User: The target is an AraC family transcriptional regulator from Alkalimarinus, and the binder is a nanobody. Each chain is numbered sequentially.

Target sequence: MALDLTFVATKIQLVWREKPETVCCSLSQMAAELKMSRRTLQRKLKEENTCYLSLQDSARLDLTICFLAAGKSVEEISDALGFADRRCFTRAFKRWTGNSPRAYIKQL

Starting nanobody: QVQLQESGGGLVQAGGSLRLSCAASGNTSSIIYRGWYRQAPGKEREFVAGIRRDYTFYADSVKGRFTISRDNAKNTVYLQMNSLKPEDTAVYYCAAITSENFPAYWGQGTQVTVSS

In silico complex, binder last:
Amino acid sequence: MALDLTFVATKIQLVWREKPETVCCSLSQMAAELKMSRRTLQRKLKEENTCYLSLQDSARLDLTICFLAAGKSVEEISDALGFADRRCFTRAFKRWTGNSPRAYIKQL
Amino acid sequence: QVQLQESGGGLVQAGGSLRLSCAASGNTSSIIYRGWYRQAPGKEREFVAGIRRDYTFYADSVKGRFTISRDNAKNTVYLQMNSLKPEDTAVYYCAAITSENFPAYWGQGTQVTVSS
């Protein structure tokens, strides 16, 4: 209740939970989804001590873990998360976790 | 460092229901992902359902019939299996991934047998 009423970061995360395919949408697209301007959304996130890119990367990591655990290919995950190519995704994943996606899959 | 114990398996008629539990002990605060996997005789282990924070994911073959959930106070995840079919017969394993270096931990498995 209180969290949902006060934080736009929580609203964004709920959108991604319901529609994971939207995790790659721009700040402007998310602002439209939440019926506010891009500037207003950015300001509210700053007041919450976060930013859109940080939230997006955290959600991408969460979704990547789920997709890997479900057996999705690196190509499928890269496309679903909106990366330009597999190399970009692999670099981001290694930055987030310290490991390649392949090393992660072998543990499952 | 993390131990997982499954329970709730058994023999059930087609169309029936079972609820599996996977209790975690040890360094449970480091767990970042929990999932259910199954292995039928002569087949490879396959993903069934997983949970990471508020995200839940399901194999296509179980969507709409199985529900993964958790009780953080008990460090336990559940798999509610409804409308069971003979092809759901398998040993069900729970798995956990922890933070940093992401070692996976596995339970010993629980047998689910669905008779026609």
């Amino acid at each position: 209740m209180a969290l949902d009423l006060t934080f736009v970061a929580t609203k964004i995360q709920l959108v991604w939970r319901e529609k994971p395919e939207t995790v790659c949408c721009s700040l402007s697209q998310m602002a439209a989804e939440l019926k506010m301007s891009r500037r207003t959304l950015q300001r509210k996130l700053k007041e919450e001590n976060t930013c859109y890119l940080s939230l997006q990367d955290s959600a991408r990591l969460d979704l990547t873990i789920c997709f890997l655990a479900a057996g999705k290919s690196v190509e499928e995950i890269s496309d679903a998360l909106g990366f330009a190519d597999r190399r970009c995704f692999t670099r981001a994943f290694k930055r987030w976790t310290g490991n390649s996606p392949r090393a992660y899959i072998k543990q499952l | 460092q993390v131990q997982l114990q499954e329970s709730g398996g058994g023999l059930v008629q087609a169309g029936g229901s079972l609820r599996l539990s996977c209790a975690a002990s040890g360094n449970t605060s480091s767990i970042i992902y929990r999932g259910w996997y199954r292995q039928a005789p002569g087949k490879e282990r396959e993903f069934v359902a997983g949970i990471r924070r508020d995200y839940t994911f399901y194999a296509d073959s179980v969507k709409g019939r199985f529900t993964i959930s958790r009780d953080n106070a008990k460090n336990t995840v559940y798999l509610q299996m409804n409308s069971l079919k003979p092809e759901d017969t398998a040993v069900y394993y729970c798995a956990a991934i922890t933070s940093e270096n992401f070692p996976a931990y596995w339970g010993q498995g629980t047998q689910v047998t669905v008779s026609s």

The structures and binding outcomes discussed here come from a structure prediction model, not from experiments.

What does p.Tyr33Arg + p.Ile97Phe do to this starting sequence?

Reply: This pair is predicted to be severely damaging, so the starting nanobody remains the parent sequence. Tyr33, in CDR1, packs against target Ile65 and Ala69, while Ile97, in CDR3, packs against target Tyr104 and Leu108. With both changed, the model finds no reliable placement for either new side chain. A charged arginine probably suits the apolar patch at Ile65 and Ala69 poorly, but the step cannot separate its effect from that of Phe97.

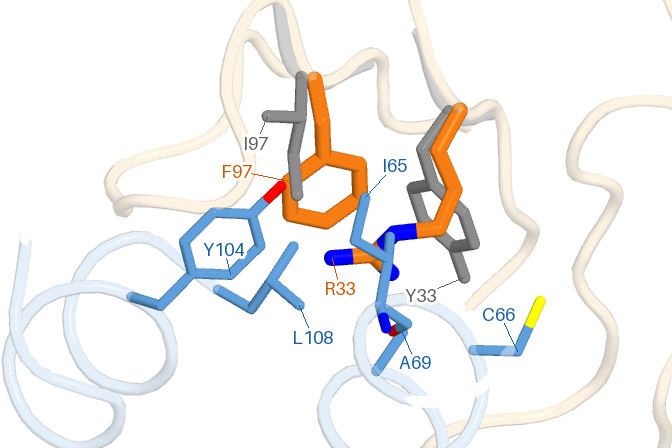
Close-up of p.Tyr33Arg + p.Ile97Phe laid onto the earlier pose, with old side chains gray, new ones orange and target residues, including Ile65, Ala69, Tyr104 and Leu108, blue. Throughout, dashed lines are the polar contacts of just the one model drawn; a bond that most other predictions lack is treated as absent in the text.

User: At the same CDR1 position, what about tryptophan, in p.Tyr33Trp + p.Glu100Ser + p.Phe102Leu?

Reply: It ranks about level with the parent sequence, which is kept. Trp33 still packs on target Ile65 and Ala69 and adds Cys66, as a large aromatic side chain can. In CDR3, residue 100 has no steady target contact before or after. Phe102 gives up its packing on target Tyr104 and its backbone hydrogen bond to Gln107, and Leu102 only grazes Gln107. Gains and losses may offset each other.

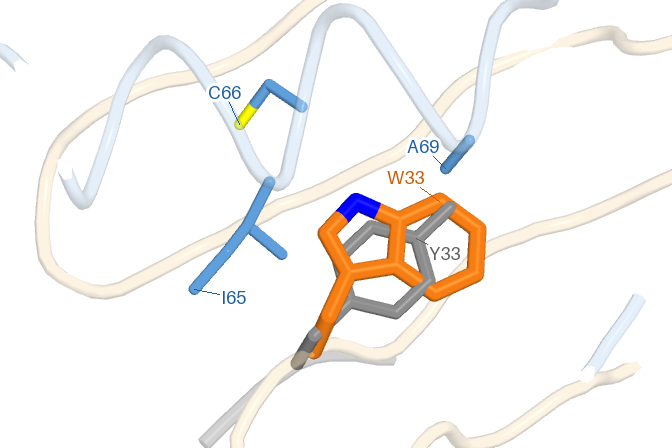
Close-up of p.Tyr33Trp beside target Ile65, Cys66 and Ala69.

User: The next step returns to the parent sequence and makes p.Asp54Phe + p.Phe102Gln, in CDR2 and CDR3. How does it fare?

Reply: The modelled interface improves, and both substitutions are carried forward. Asp54 forms a salt bridge with target Arg17; Phe54 loses it and packs on target Gln13 instead. Gln102 lacks the Tyr104 packing and Gln107 backbone hydrogen bond of Phe102. Nearby, Tyr55 gains target Ala59, and Phe57 gains Ala70 and Lys72 but leaves Cys66. Extra packing around CDR2 may outweigh the lost salt bridge, though the two substitutions are not tested apart.

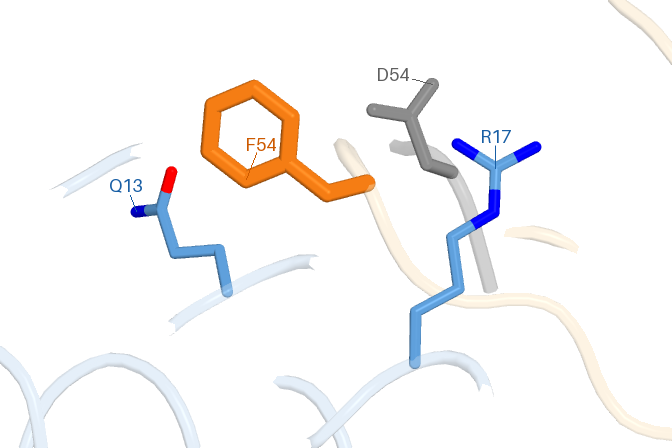
Close-up of p.Asp54Phe near target Gln13 and Arg17.

User: On that new parent sequence, what happens with p.Arg52Asn alone?

Reply: It comes out far behind in the prediction, and the parent sequence stands. Arg52, in CDR2, packs on target Asp62 and Ile65 and forms a salt bridge with Asp62. Asn52 makes a hydrogen bond to the backbone of Asp62 and packs on Cys66. Nearby, Arg53 also loses its hydrogen bond to target Ser58. The likely problem is charge: asparagine is neutral and cannot pair ionically with the aspartate.

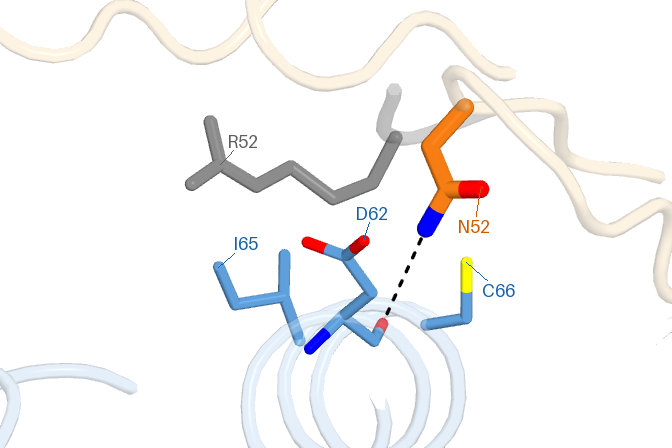
Close-up of p.Arg52Asn near target Asp62, Ile65 and Cys66.

User: And p.Phe57Leu, also in CDR2?

Reply: This single substitution is predicted to be advantageous, and Leu57 joins the parent sequence. Phe57 packs on target Phe67, Ala70 and Lys72; Leu57 keeps Phe67, drops the other two and packs on Cys66. Phe54 also picks up target Met1. A smaller apolar side chain may simply fit better here, but the contact changes alone do not fully account for the gain.

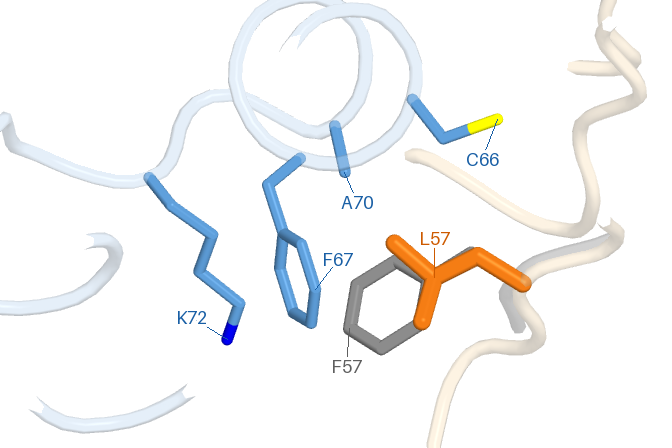
Close-up of p.Phe57Leu with target Cys66, Phe67, Ala70 and Lys72.

User: Position 52 again, now with a longer neutral side chain: p.Arg52Gln?

Reply: The modelled interface deteriorates sharply, so Arg52 stays. Gln52 still reaches target Asp62, with a hydrogen bond and packing, and also packs on Ile65 and Cys66. What it lacks is the salt bridge. Since it keeps so much contact, the missing positive charge is the likeliest reason for the fall.

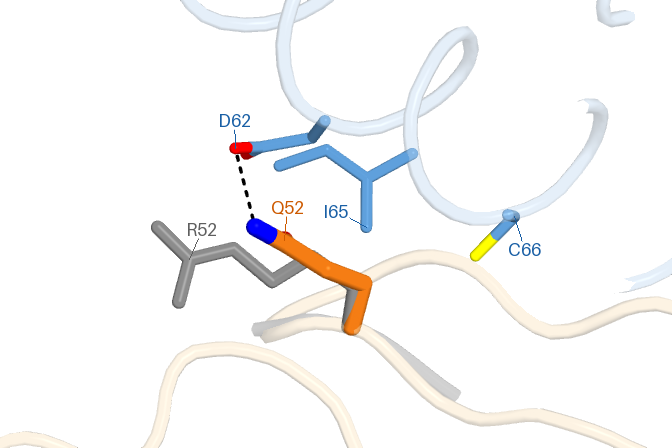
Close-up of p.Arg52Gln with target Asp62, Ile65 and Cys66.

User: What about p.Phe54Asp + p.Tyr55Ala + p.Ala95Thr, which puts the original aspartate back at 54?

Reply: It ranks worse, and none of the three is kept. Asp54 recovers its salt bridge with target Arg17 and retains a backbone hydrogen bond to it, but the packing of Phe54 on Met1 and Gln13 disappears. Tyr55, also in CDR2, packs on target Gln13, Trp16, Arg17, Ala59, Asp62 and Leu63; Ala55 keeps only the last two. In CDR3, Thr95 loses a faint touch on Leu108. The small alanine probably leaves much of the surface around Trp16 uncovered, although the shares of blame remain unresolved.

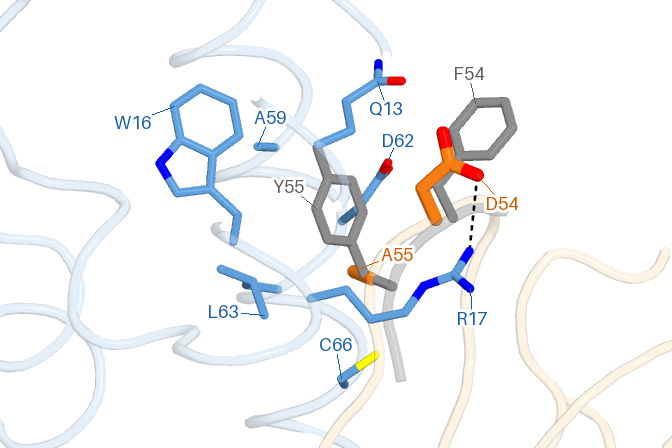
Close-up of p.Phe54Asp and p.Tyr55Ala among target Gln13, Trp16, Arg17, Ala59, Asp62 and Leu63.

User: How does the parent sequence take p.Tyr33Leu + p.Ile97Trp?

Reply: Poorly: the pair comes out behind in the prediction and is dropped. Leu33 holds on to target Cys66 and Ala69 but loses Ile65. Trp97 exchanges packing on Ile105 and Leu108 for packing on Ala69 and a hydrogen bond to its backbone. The whole pose shifts, and Tyr37 in the framework loses its own hydrogen bond to the Ala69 backbone. The bulk of Trp97 may force that shift, but Leu33 could contribute.

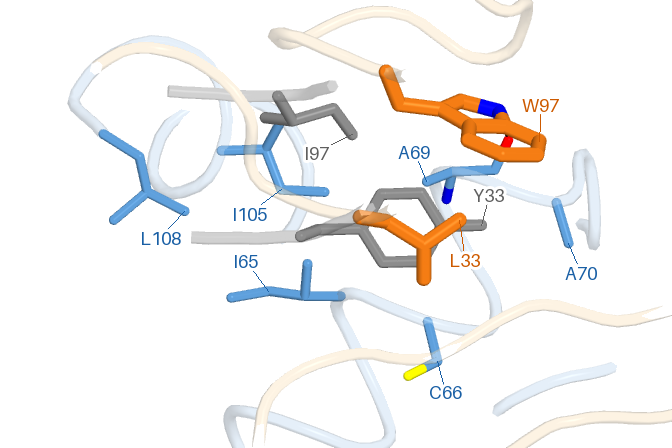
Close-up of p.Tyr33Leu + p.Ile97Trp with target Ile65, Cys66, Ala69, Ile105 and Leu108.

User: And p.Phe54Ile + p.Ile97Val + p.Asn101Ser, one substitution in CDR2 and two in CDR3?

Reply: This step ranks better, and all three substitutions enter the parent sequence. Ile54 packs on target Leu3, Gln13 and Leu14, where Phe54 has Met1 and Gln13; the backbone hydrogen bond to Arg17 persists. Val97 keeps Leu108 but loses Ile105. Ser101 forms a hydrogen bond to the backbone of target Ala103, which Asn101 only brushes. Isoleucine's apolar character plausibly suits Leu3 and Leu14, but the gain belongs to the set.

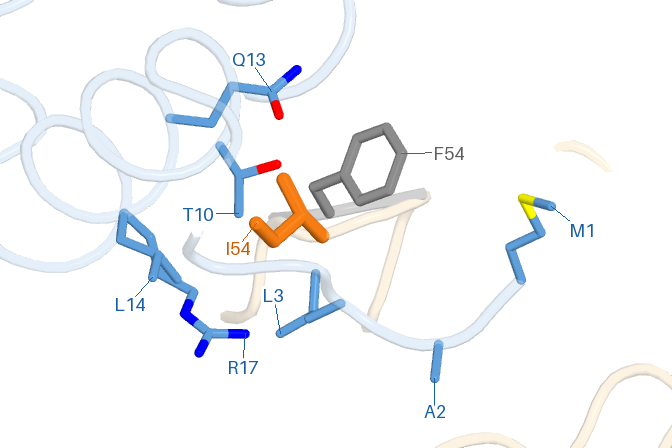
Close-up of p.Phe54Ile near target Met1, Leu3, Gln13, Leu14 and Arg17.

User: What does p.Ile51Thr + p.Ile54Ser + p.Leu57Met do within CDR2?

Reply: It is predicted to be damaging, and the parent sequence is unchanged. Thr51 touches target Cys66 as lightly as Ile51 does, and Met57 keeps Leu57's packing on Cys66 and Phe67. The clearest loss is at 54, where Ser54 gives up Leu3, Gln13, Leu14 and the backbone hydrogen bond to Arg17. Serine is probably too small and polar for this spot, though the other two changes cannot be cleared.

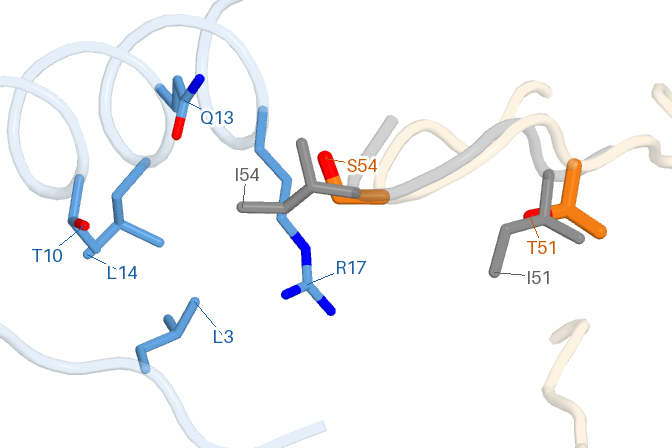
Close-up of p.Ile51Thr and p.Ile54Ser near target Leu3, Gln13, Leu14 and Arg17.

User: Would a larger aromatic at 55 behave differently, in p.Tyr55Trp + p.Ser101Asn?

Reply: The pair ranks worse and is not adopted. Trp55 retains every target residue Tyr55 packs on and adds a hydrogen bond to Asp62. Asn101, however, loses Ser101's hydrogen bond to the Ala103 backbone, and Ile54 loses Leu14. Those losses may explain the result, but tryptophan's extra size could also be at fault.

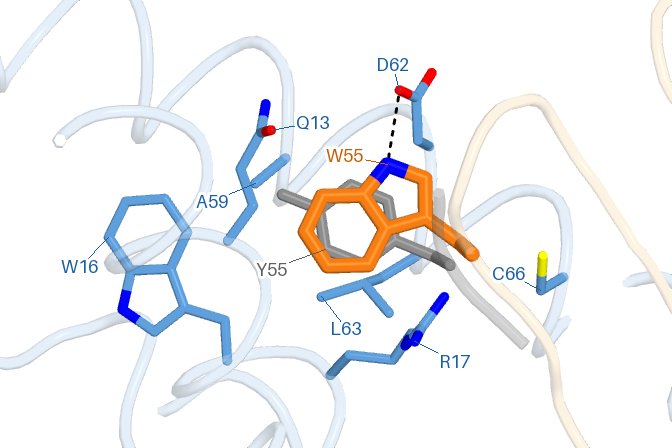
Close-up of p.Tyr55Trp with target Gln13, Trp16, Arg17, Ala59, Asp62 and Leu63.

User: Now three CDR2 changes: p.Arg52Met + p.Tyr55Ala + p.Leu57Ile?

Reply: The prediction falls far behind the parent sequence, which is retained. The model no longer places these side chains reliably, so there are no new contacts to interpret. Met52 cannot form Arg52's salt bridge with target Asp62, and Ala55 is much smaller than the tyrosine it replaces; either may contribute. The effect of Ile57 cannot be isolated.

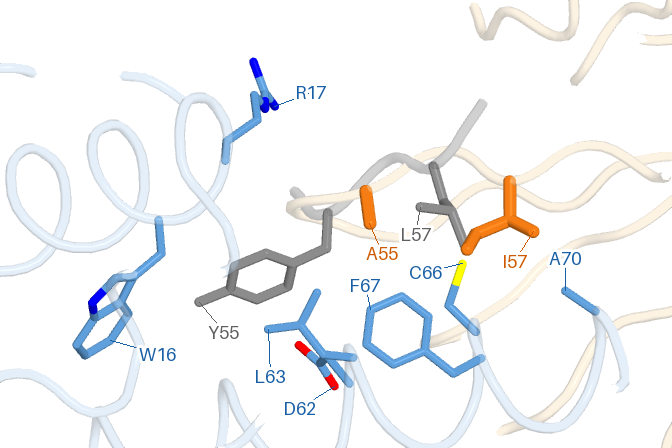
Close-up of p.Tyr55Ala and p.Leu57Ile near target Trp16, Arg17, Asp62, Leu63, Cys66 and Phe67.

User: What of p.Val97Ile + p.Pro103Ile in CDR3?

Reply: The pair is tolerated, with essentially no change in rank, and the parent sequence is kept. Ile97 packs on target Ile105 rather than Leu108, and Ile103 packs on Lys106 and Gln107, where Pro103 only skims Lys106. Against that, Ser101 loses its hydrogen bond to the Ala103 backbone and Ile32 loses Ile65. The new packing may be paid for by these losses.

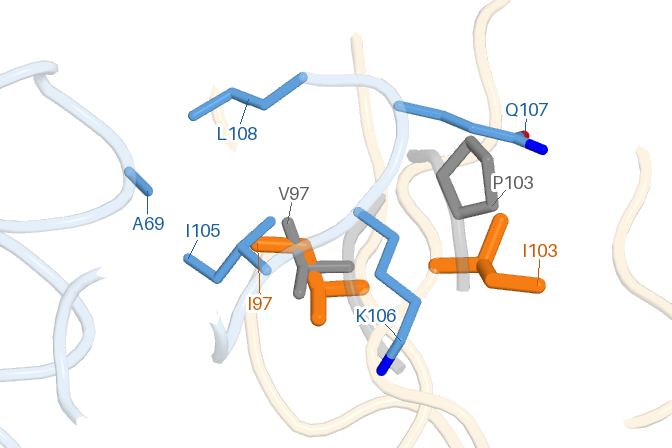
Close-up of p.Val97Ile + p.Pro103Ile with target Ile105, Lys106, Gln107 and Leu108.

User: And p.Ile54Leu + p.Tyr55Glu?

Reply: This is a severely damaging pair in the prediction, so Ile54 and Tyr55 remain. Neither new side chain is placed with any certainty. Leu54 stays apolar, whereas Glu55 replaces a broad aromatic with a negative charge close to target Asp62, so repulsion is a plausible cause. The pair does not show how Leu54 would do alone.

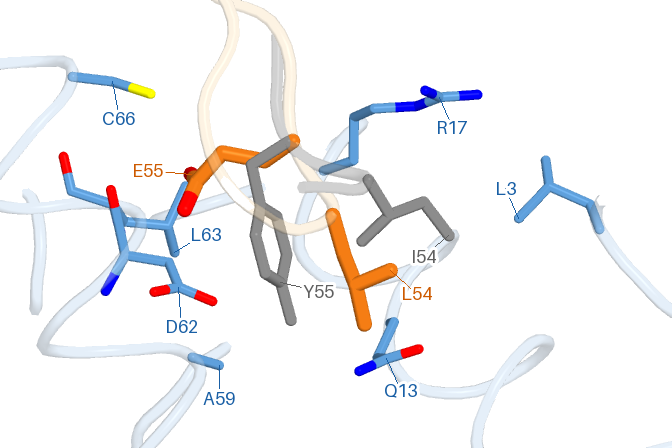
Close-up of p.Ile54Leu + p.Tyr55Glu laid onto the earlier pose, with target Leu3, Gln13, Arg17, Asp62 and Leu63.

User: Glutamate at 55 appears again in p.Arg52Gly + p.Tyr55Glu + p.Gln102Lys. What is the outcome?

Reply: It ranks far worse, and the parent sequence holds. Gly52 loses the salt bridge with target Asp62 and only grazes Cys66. Glu55 packs on just Pro20 and Leu63, and Lys102 has no steady contact where Gln102 lightly touches Lys106. The binder also shifts in the model. Removing a positive charge and adding a negative one near Asp62 is probably unfavorable, but the three effects are entangled.

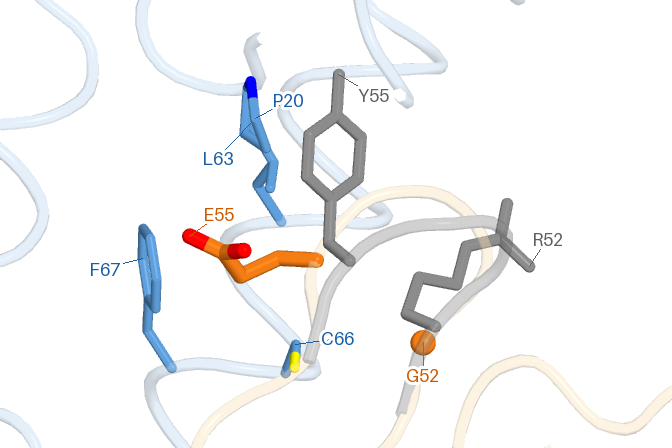
Close-up of p.Arg52Gly and p.Tyr55Glu, with the old binder laid onto the new pose, near target Pro20, Leu63, Cys66 and Phe67.

User: How about p.Ile32Val + p.Thr56Ser + p.Ser101Asn, spread over all three CDRs?

Reply: The modelled interface deteriorates, and none of these is carried forward. Val32 only skims target Ile65 and Tyr104, on which Ile32 packs. Ser56 loses Thr56's packing on Arg17, and Asn101 again lacks the hydrogen bond to the Ala103 backbone. Smaller side chains at 32 and 56 probably cover less of the target, but no single change can be blamed.

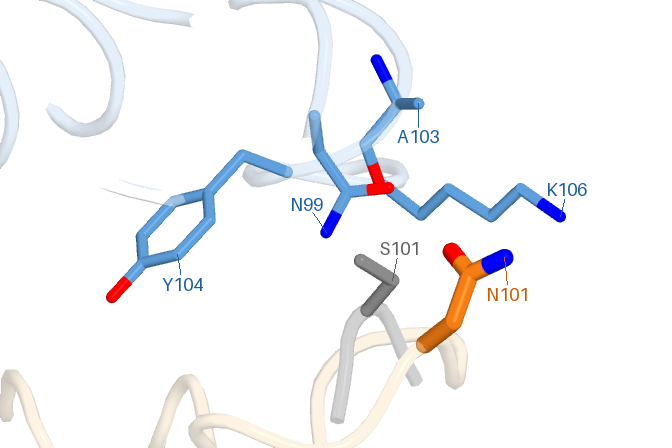
Close-up of p.Ser101Asn near target Asn99, Ala103, Tyr104 and Lys106.

User: Which sequence is best overall, and what does this target want from a binder?

Reply: The best is the parent sequence left standing after these steps. It carries p.Asp54Ile + p.Phe57Leu + p.Ile97Val + p.Asn101Ser + p.Phe102Gln relative to the start, and is predicted to rank far better than it.

Final nanobody: QVQLQESGGGLVQAGGSLRLSCAASGNTSSIIYRGWYRQAPGKEREFVAGIRRIYTLYADSVKGRFTISRDNAKNTVYLQMNSLKPEDTAVYYCAAVTSESQPAYWGQGTQVTVSS

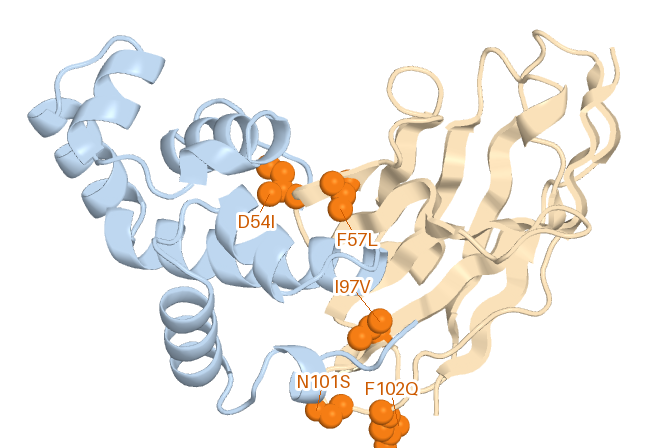
The whole final complex, with the target pale blue, the binder pale orange and the side chains that differ from the start shown as orange spheres.

The predictions favor a CDR2-centered interface. Position 52 wants arginine, paired with target Asp62: asparagine and glutamine each fail alone, and methionine and glycine fail in combinations. Position 55 favors tyrosine, spread across target residues from Gln13 to Leu63; alanine and glutamate appear only in losing combinations, and tryptophan's setback is shared with Asn101. Position 54 seems to prefer an apolar side chain, with isoleucine in the best design, while aspartate and serine sit in losing sets and leucine remains unresolved. At 57, leucine beats phenylalanine in a direct test; methionine and isoleucine are untested alone.

Around this core, position 33 favors an aromatic, tyrosine or perhaps tryptophan, against Ile65 and Ala69. At 97, a modest aliphatic such as valine or isoleucine looks safer than a bulky aromatic, and serine at 101 looks preferable to asparagine, though both rest on combined changes. The main things to avoid are losing the positive charge at 52, placing a negative charge at 55, and shrinking the side chains that cover the target's apolar surface.